The target was the anti-sigma F factor antagonist from Eubacteriales, a protein involved in regulating sporulation.

Target sequence: MQTYLDFQMKDDVLIVNIVGDLDHHQATQAREEIDRTIEAFKSKNLILDFSKVEFMDSSGIGVVMGRYNKVKEKGGEILIIGCSKYVKLILEMAGIFTIIRYCESLNEALEKFQAMEEQREVSGNDK

The starting design was a 70-residue minibinder: SKEEIIEEVRELYRRANERGLLARYFSREFLGEDGLKILLEELEELSEAELKIFKRFFKSLIEEAEEEQQ

Here is the predicted structure of the unmutated complex.
Amino acid sequence: MQTYLDFQMKDDVLIVNIVGDLDHHQATQAREEIDRTIEAFKSKNLILDFSKVEFMDSSGIGVVMGRYNKVKEKGGEILIIGCSKYVKLILEMAGIFTIIRYCESLNEALEKFQAMEEQREVSGNDK
Amino acid sequence: SKEEIIEEVRELYRRANERGLLARYFSREFLGEDGLKILLEELEELSEAELKIFKRFFKSLIEEAEEEQQ
Repeated sequence: MQTYLDFQMKDDVLIVNIVGDLDHHQATQAREEIDRTIEAFKSKNLILDFSKVEFMDSSGIGVVMGRYNKVKEKGGEILIIGCSKYVKLILEMAGIFTIIRYCESLNEALEKFQAMEEQREVSGNDK
Repeated sequence: SKEEIIEEVRELYRRANERGLLARYFSREFLGEDGLKILLEELEELSEAELKIFKRFFKSLIEEAEEEQQ
């Protein structure tokens, strides 16, 4: 199966569907394509959807961490959805879920972004 | 068998940990024997196919490190 990315914009959130394996070769392409798409759409907020990822090596951890750093530099937020038990455990062991929130579904993730935006308008980011 | 794959994962985990490869990617609580214990508890609930995926992950860490040193 060939690995590819599918992109969707909703309410200033870039949704990235990762389809296939996320290994060393594919991770390089994924980093570049996601970053290019972020710049093209000027999006600050990101959802990484792992629902169609079967295998991920350590390069996949790097893709997640790199996107976290990039999104935070722009003042945005990143969420992860759709992980298999395998992917979720690997990311948990990497400490990812101490800095990136996991949601079970796309709708839940979009609702959390809406709640974050309402709170920022009232009280600011750090409160 | 499931038990055989779990033992292979345990050995690969220990090899990767001894070489410092796990510390590159995993948080401190998931390193060493404490981390292995947590991992093994989770692996008991997985299918044989899922266990092979974990085995593949740890093998890839070791292989990447060997390629970097070559």

The site on the target took in the loop residues around Asp21 and His24, the segment from Glu54 to Ile61, and a largely helical stretch from Ser84 to Gly95. Computation, not experiment, supplied every structure and every verdict on binding. Each step altered the incumbent, the best design so far, and was compared with it. All substitutions were in the binder.

## Step 1: positions 26 and 56

Tryptophan in place of Phe26, with methionine in place of Arg56, was predicted to destabilize the complex severely. Phe26, in a loop, had rested against target Met93 and Ala94, while Arg56, in helix 4, had formed a salt bridge with target Asp21 and leaned on Phe55. The variant could not be placed reliably, so neither crowding nor lost charge could be singled out. The starting design stayed.

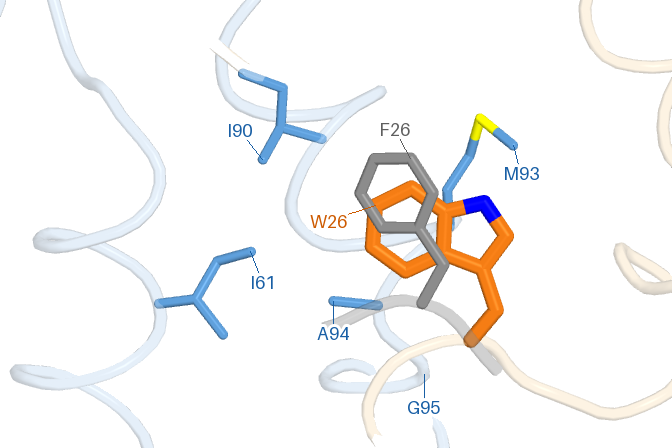
Tryptophan in place of Phe26 near target Met93 and Ala94, with the old side chain gray, the new one orange and target residues blue. Here and below, any dashes link polar atoms that lie close in one sampled model; a bond that most other predictions lack is treated as absent in the text.

## Step 2: positions 60 and 64

Asparagine in place of Ser60 and arginine in place of Glu64 left predicted stability about the same. Position 60 only grazed the target either way. Glu64 had hydrogen-bonded to target Ser58, whereas arginine bonded to His24 and Ser59, apparently an even exchange. Neither substitution was kept.

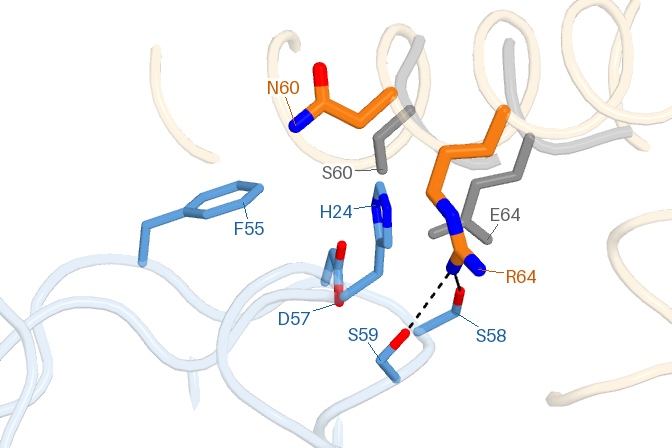
Asparagine in place of Ser60 and arginine in place of Glu64, with target His24, Phe55, Ser58 and Ser59.

## Step 3: positions 42 and 64

Lysine in place of Glu42, with methionine in place of Glu64, was predicted to stabilize the complex. In helix 3, Lys42 retained the contact with target Leu89 and added a salt bridge to Glu92. Met64 traded the bond to target Ser58 for packing against His24. The new charge pair was a plausible cause, though untested alone. Both entered the incumbent.

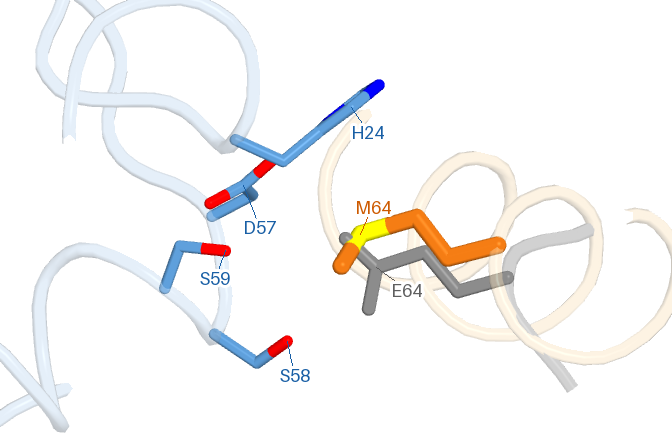
Methionine in place of Glu64, with target His24, Ser58 and Ser59.

## Step 4: positions 56 and 57

With isoleucine in place of Arg56 and tyrosine in place of Phe57, a large destabilization was predicted. Ile56 held no lasting contact, forfeiting the salt bridge to target Asp21. Tyr57 still met target Asp57, Tyr86 and Ile90 but lost Ser58, and its hydroxyl may have suited this partly nonpolar spot poorly. The incumbent stood.

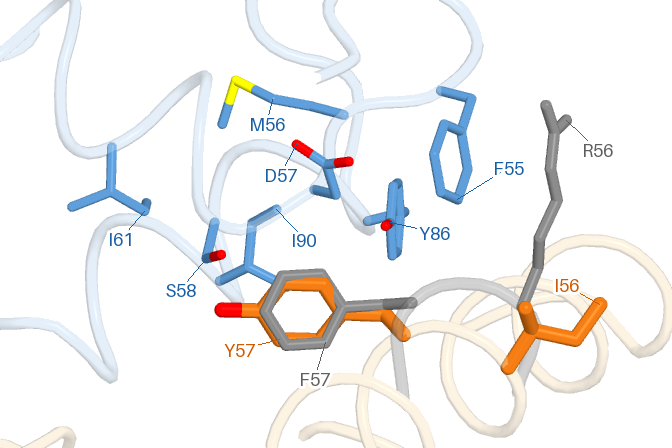
Isoleucine in place of Arg56 and tyrosine in place of Phe57, with target Phe55, Asp57, Tyr86 and Ile90.

## Step 5: positions 30 and 45

Glycine in place of Phe30 and leucine in place of Glu45 were predicted to destabilize the complex greatly. The loop residue Phe30 had covered target Glu92 and Met93. Glycine made no steady contact, and the side-chain hydrogen bond from binder Ser27 to the Met93 backbone disappeared too. Position 45 lost only a faint touch on target Lys85, making the missing ring the likelier cause. Both were dropped.

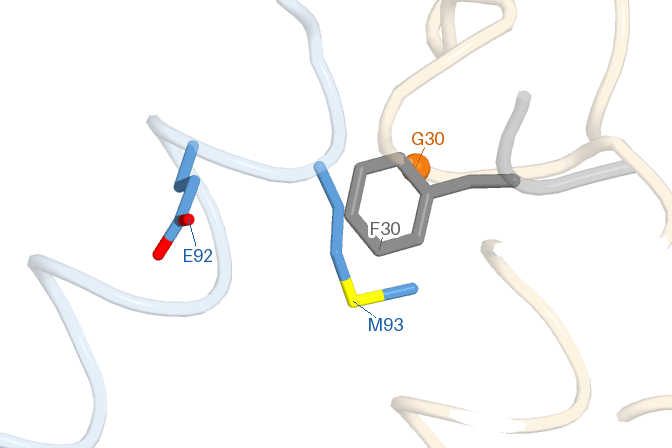
Glycine in place of Phe30, with target Glu92 and Met93.

## Step 6: position 64

Lysine in place of Met64 was predicted to be roughly neutral. Packing on target His24 gave way to a hydrogen bond with Ser59, suggesting that this position accepted polar and nonpolar partners alike. Met64 remained.

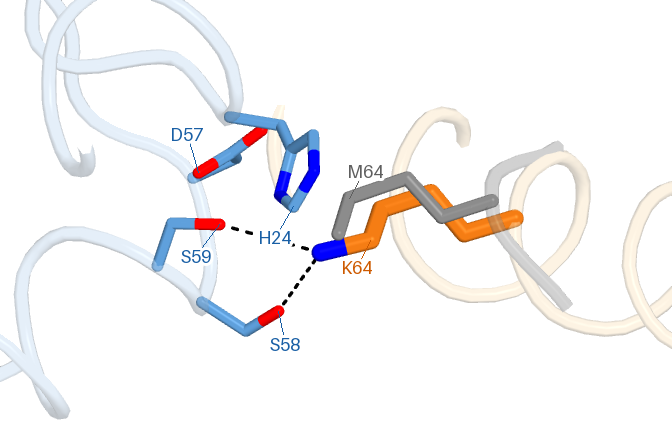
Lysine in place of Met64, with target His24 and Ser59.

## Step 7: positions 39 and 50

Alanine in place of Leu39, with glutamine in place of Glu50, brought a steep fall in predicted stability. Ala39 still reached target Met93 from helix 3, but with less nonpolar surface to offer. Glu50, in helix 4, had lain against target Lys85, and glutamine lost both that contact and the complementary charge. Either loss could have mattered, and neither substitution was retained.

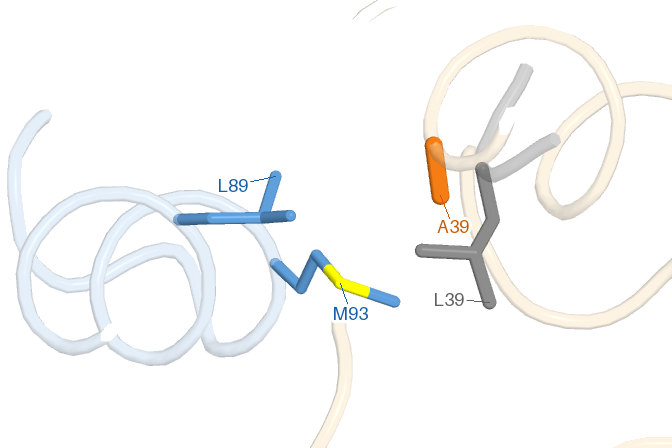
Alanine in place of Leu39, with target Leu89 and Met93.

## Step 8: position 56

Glutamate in place of Arg56 was predicted to destabilize the complex strongly. Packing on target Phe55 survived, but the salt bridge to Asp21 did not. Since this substitution came alone, the reversal of charge near an acidic target residue was the probable reason. Arg56 stayed.

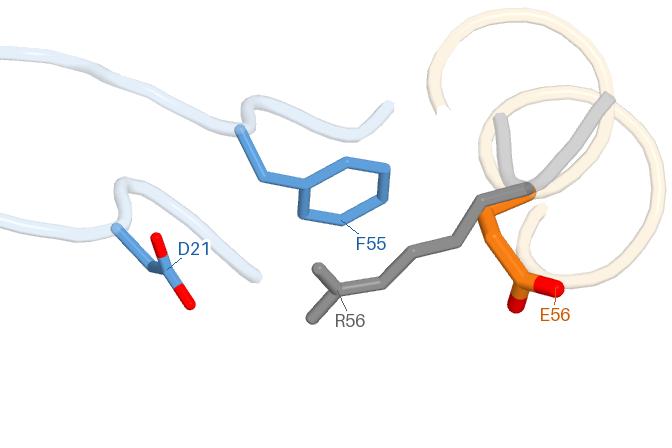
Glutamate in place of Arg56, with target Asp21 and Phe55.

## Step 9: positions 30 and 56

For isoleucine in place of Phe30 and valine in place of Arg56, the prediction was a far less stable complex. No dependable binding arrangement emerged. The pair removed both the ring over target Glu92 and Met93 and the charge facing Asp21, so their effects could not be separated. The incumbent was unchanged.

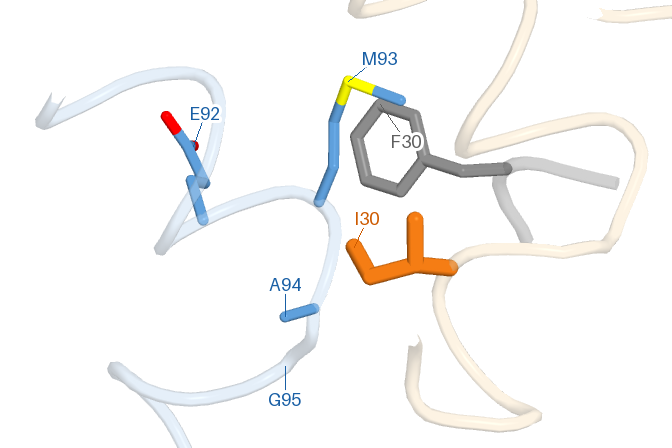
Isoleucine in place of Phe30, with target Glu92 and Met93.

## Step 10: positions 45 and 54

Aspartate in place of Glu45 and methionine in place of Phe54 were predicted to stabilize the complex. Glu45 had only brushed target Lys85, whereas Asp45 made a backbone hydrogen bond to it. Met54, in helix 4, kept target Tyr86, Leu89 and Ile90 but lost Met93 in this model, and binder Ile53 gained contact with target Phe55. The new bond or methionine's flexibility may have helped. Both were carried forward.

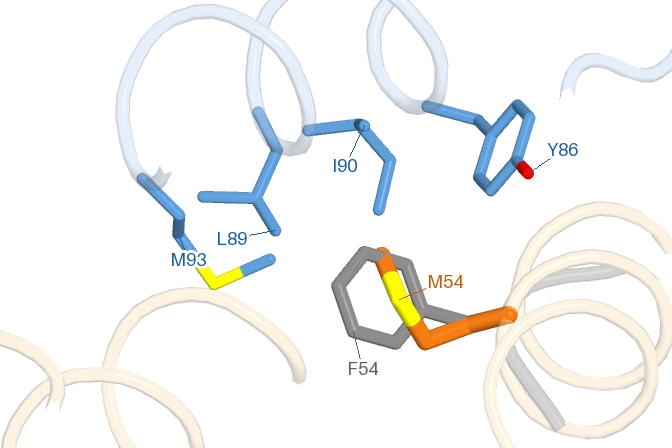
Methionine in place of Phe54, with target Tyr86, Leu89, Ile90 and Met93.

## Step 11: positions 42 and 45

Tryptophan in place of Lys42, with histidine in place of Asp45, lowered the predicted stability. Trp42 spread over target Leu89, Glu92 and Met93 but could form no salt bridge, and His45 scarcely reached Lys85. Wider packing seemingly failed to repay two lost polar interactions, and the pair was discarded.

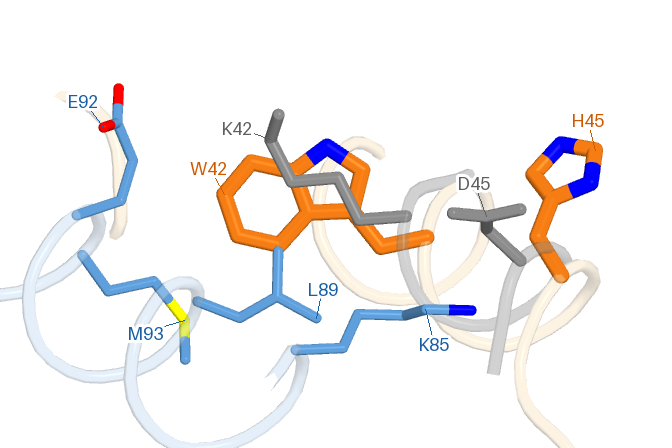
Tryptophan in place of Lys42 and histidine in place of Asp45, with target Lys85, Leu89, Glu92 and Met93.

## Step 12: positions 56 and 57

Phenylalanine in place of Arg56 and valine in place of Phe57 were predicted to destabilize the complex drastically. The variant's placement was uncertain. Valine was probably too short to span target Asp57, Ile61, Tyr86 and Ile90 as Phe57 had, and the charge facing Asp21 was also gone. The incumbent held.

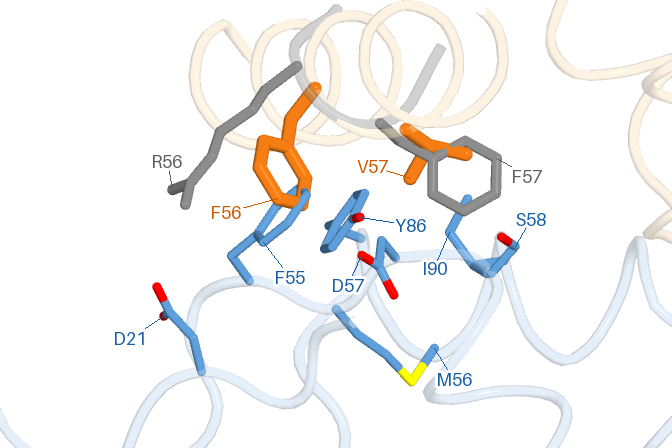
Phenylalanine in place of Arg56 and valine in place of Phe57, laid onto the earlier design's pose, with target Asp21, Phe55, Tyr86 and Ile90.

## Step 13: positions 30 and 57

Valine in place of Phe30, with alanine in place of Phe57, sharply reduced predicted stability. Again no trustworthy pose was found. Removing one ring from target Met93 and another from Tyr86 and Ile90 presumably left too little buried surface. Both phenylalanines stayed.

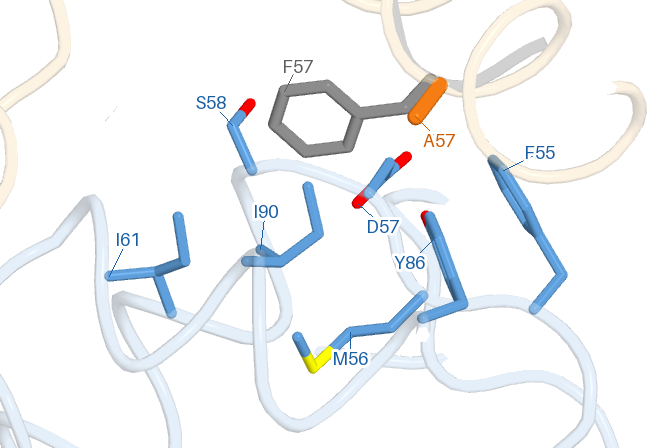
Alanine in place of Phe57, laid onto the earlier design's pose, with target Asp57, Ile61, Tyr86 and Ile90.

## Step 14: position 53

Asparagine in place of Ile53 was predicted to stabilize the complex. This helix 4 position kept its packing on target Phe55 and Tyr86 and added a hydrogen bond to the Glu54 backbone, while binder Glu50 shifted from target Lys85 to Tyr86. The amide probably satisfied a backbone group that isoleucine could not. Asn53 joined the incumbent.

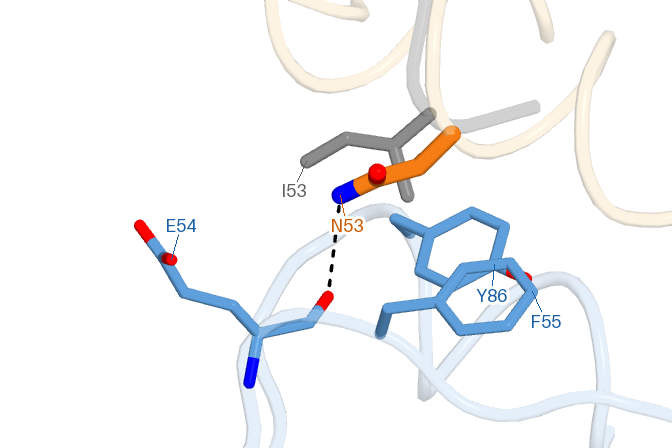
Asparagine in place of Ile53, with target Glu54, Phe55 and Tyr86.

## Step 15: positions 53 and 60

With phenylalanine in place of Asn53 and valine in place of Ser60, the complex was predicted to be much less stable. Its geometry could not be settled. Ser60 had hardly met the target, so suspicion fell on Phe53, which was bulky and unable to bond to the target Glu54 backbone. Neither was adopted.

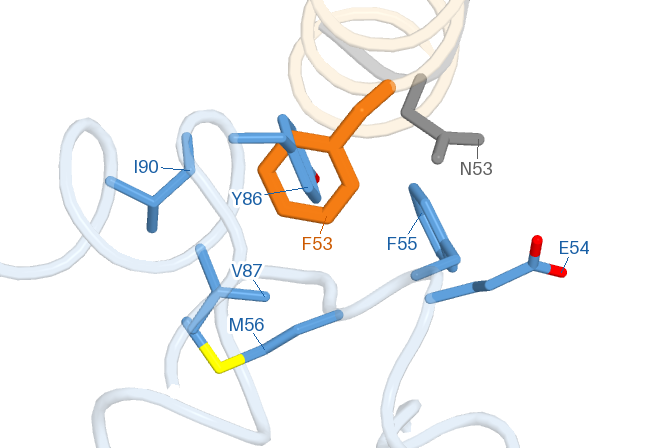
Phenylalanine in place of Asn53, laid onto the earlier design's pose, with target Glu54, Phe55 and Tyr86.

## Step 16: positions 56 and 57

Isoleucine in place of Arg56 and leucine in place of Phe57 were predicted to destabilize the complex heavily. Ile56 touched target Phe55 without the Asp21 salt bridge. Leu57 kept target Asp57 and Ile90 but lost packing on Ser58, Ile61 and Tyr86, suggesting that it could not replace the ring's breadth. The incumbent remained.

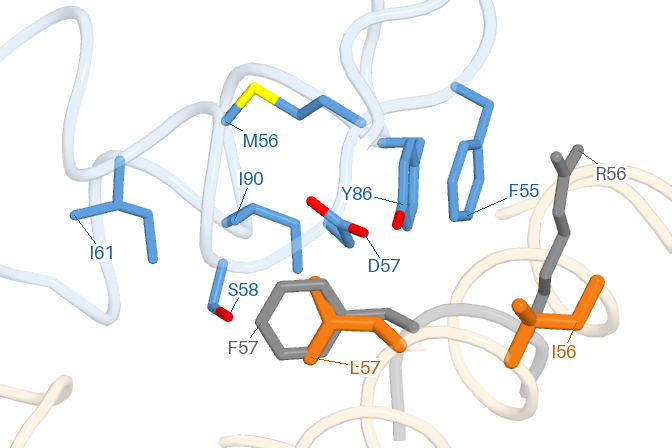
Isoleucine in place of Arg56 and leucine in place of Phe57, with target Phe55, Asp57, Tyr86 and Ile90.

## Step 17: positions 25 and 56

Phenylalanine in place of Tyr25, with lysine in place of Arg56, made little difference to predicted stability. In helix 2, Phe25 kept target Ser58 and added Ile61. Lys56 lay on target Phe55 without a salt bridge to Asp21. Positive charge alone may have sufficed, or the added packing may have offset a loss. The pair was not kept.

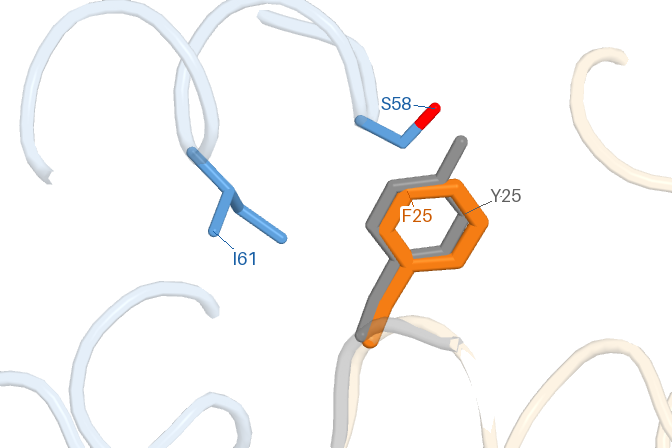
Phenylalanine in place of Tyr25, with target Ser58 and Ile61.

## Step 18: positions 30 and 56

Leucine in place of Phe30 and histidine in place of Arg56 were predicted to destabilize the complex. Leu30 held target Met93 but lost Glu92. His56, probably mostly uncharged, kept target Phe55 without pairing with Asp21. Either loss could have been responsible, and the incumbent stood.

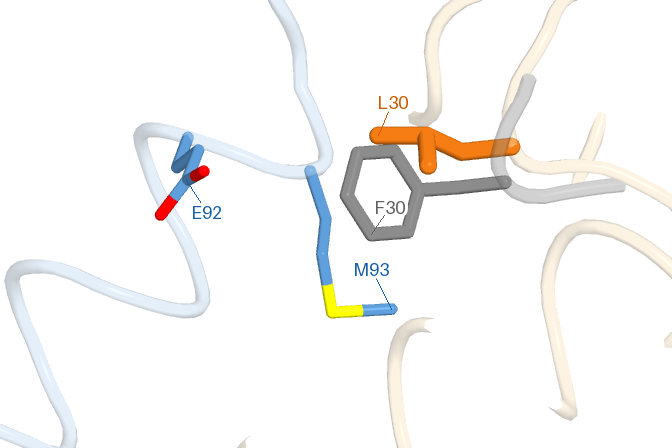
Leucine in place of Phe30, with target Glu92 and Met93.

## The final design

The best design was the incumbent from step 14, carrying Lys42, Asp45, Asn53, Met54 and Met64. Its interface was modelled with confidence, and its complex was predicted to be far more stable than the starting one.

Final sequence: SKEEIIEEVRELYRRANERGLLARYFSREFLGEDGLKILLEKLEDLSEAELKNMKRFFKSLIEMAEEEQQ

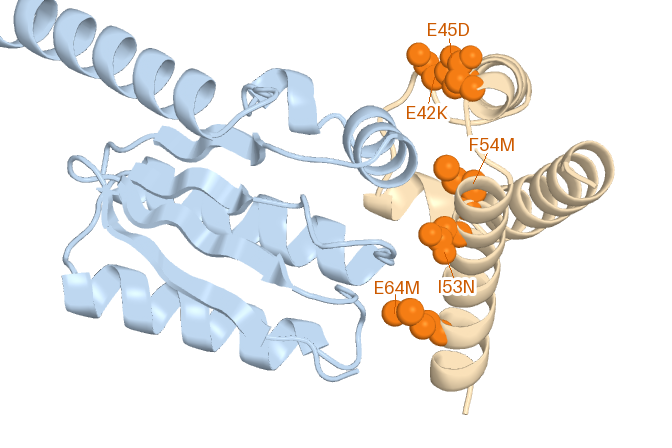
The whole final complex, with the target pale blue, the binder pale orange and side chains differing from the start as orange spheres.

## What the predictions favored

The predictions favored a nonpolar center, with binder Phe57 and Met54 against target Tyr86, Leu89 and Ile90, and binder Phe26, Phe30 and Leu39 around target Met93, whose backbone bonded to binder Ser27. Around this, they favored a positive residue at binder position 56 facing target Asp21, and a small amide at 53 for the target Glu54 backbone. Binder Lys42 against target Glu92 and binder Asp45 beside target Lys85 also fitted, though each arrived with another substitution. Binder position 64 tolerated varied side chains.

The clearest thing to avoid was negative charge at binder position 56. Variants with an uncharged residue there, smaller side chains at 30, 39 or 57, tyrosine at 57 or a bulky ring at 53 were also predicted to be less stable, although each carried a second substitution that may have shared the responsibility.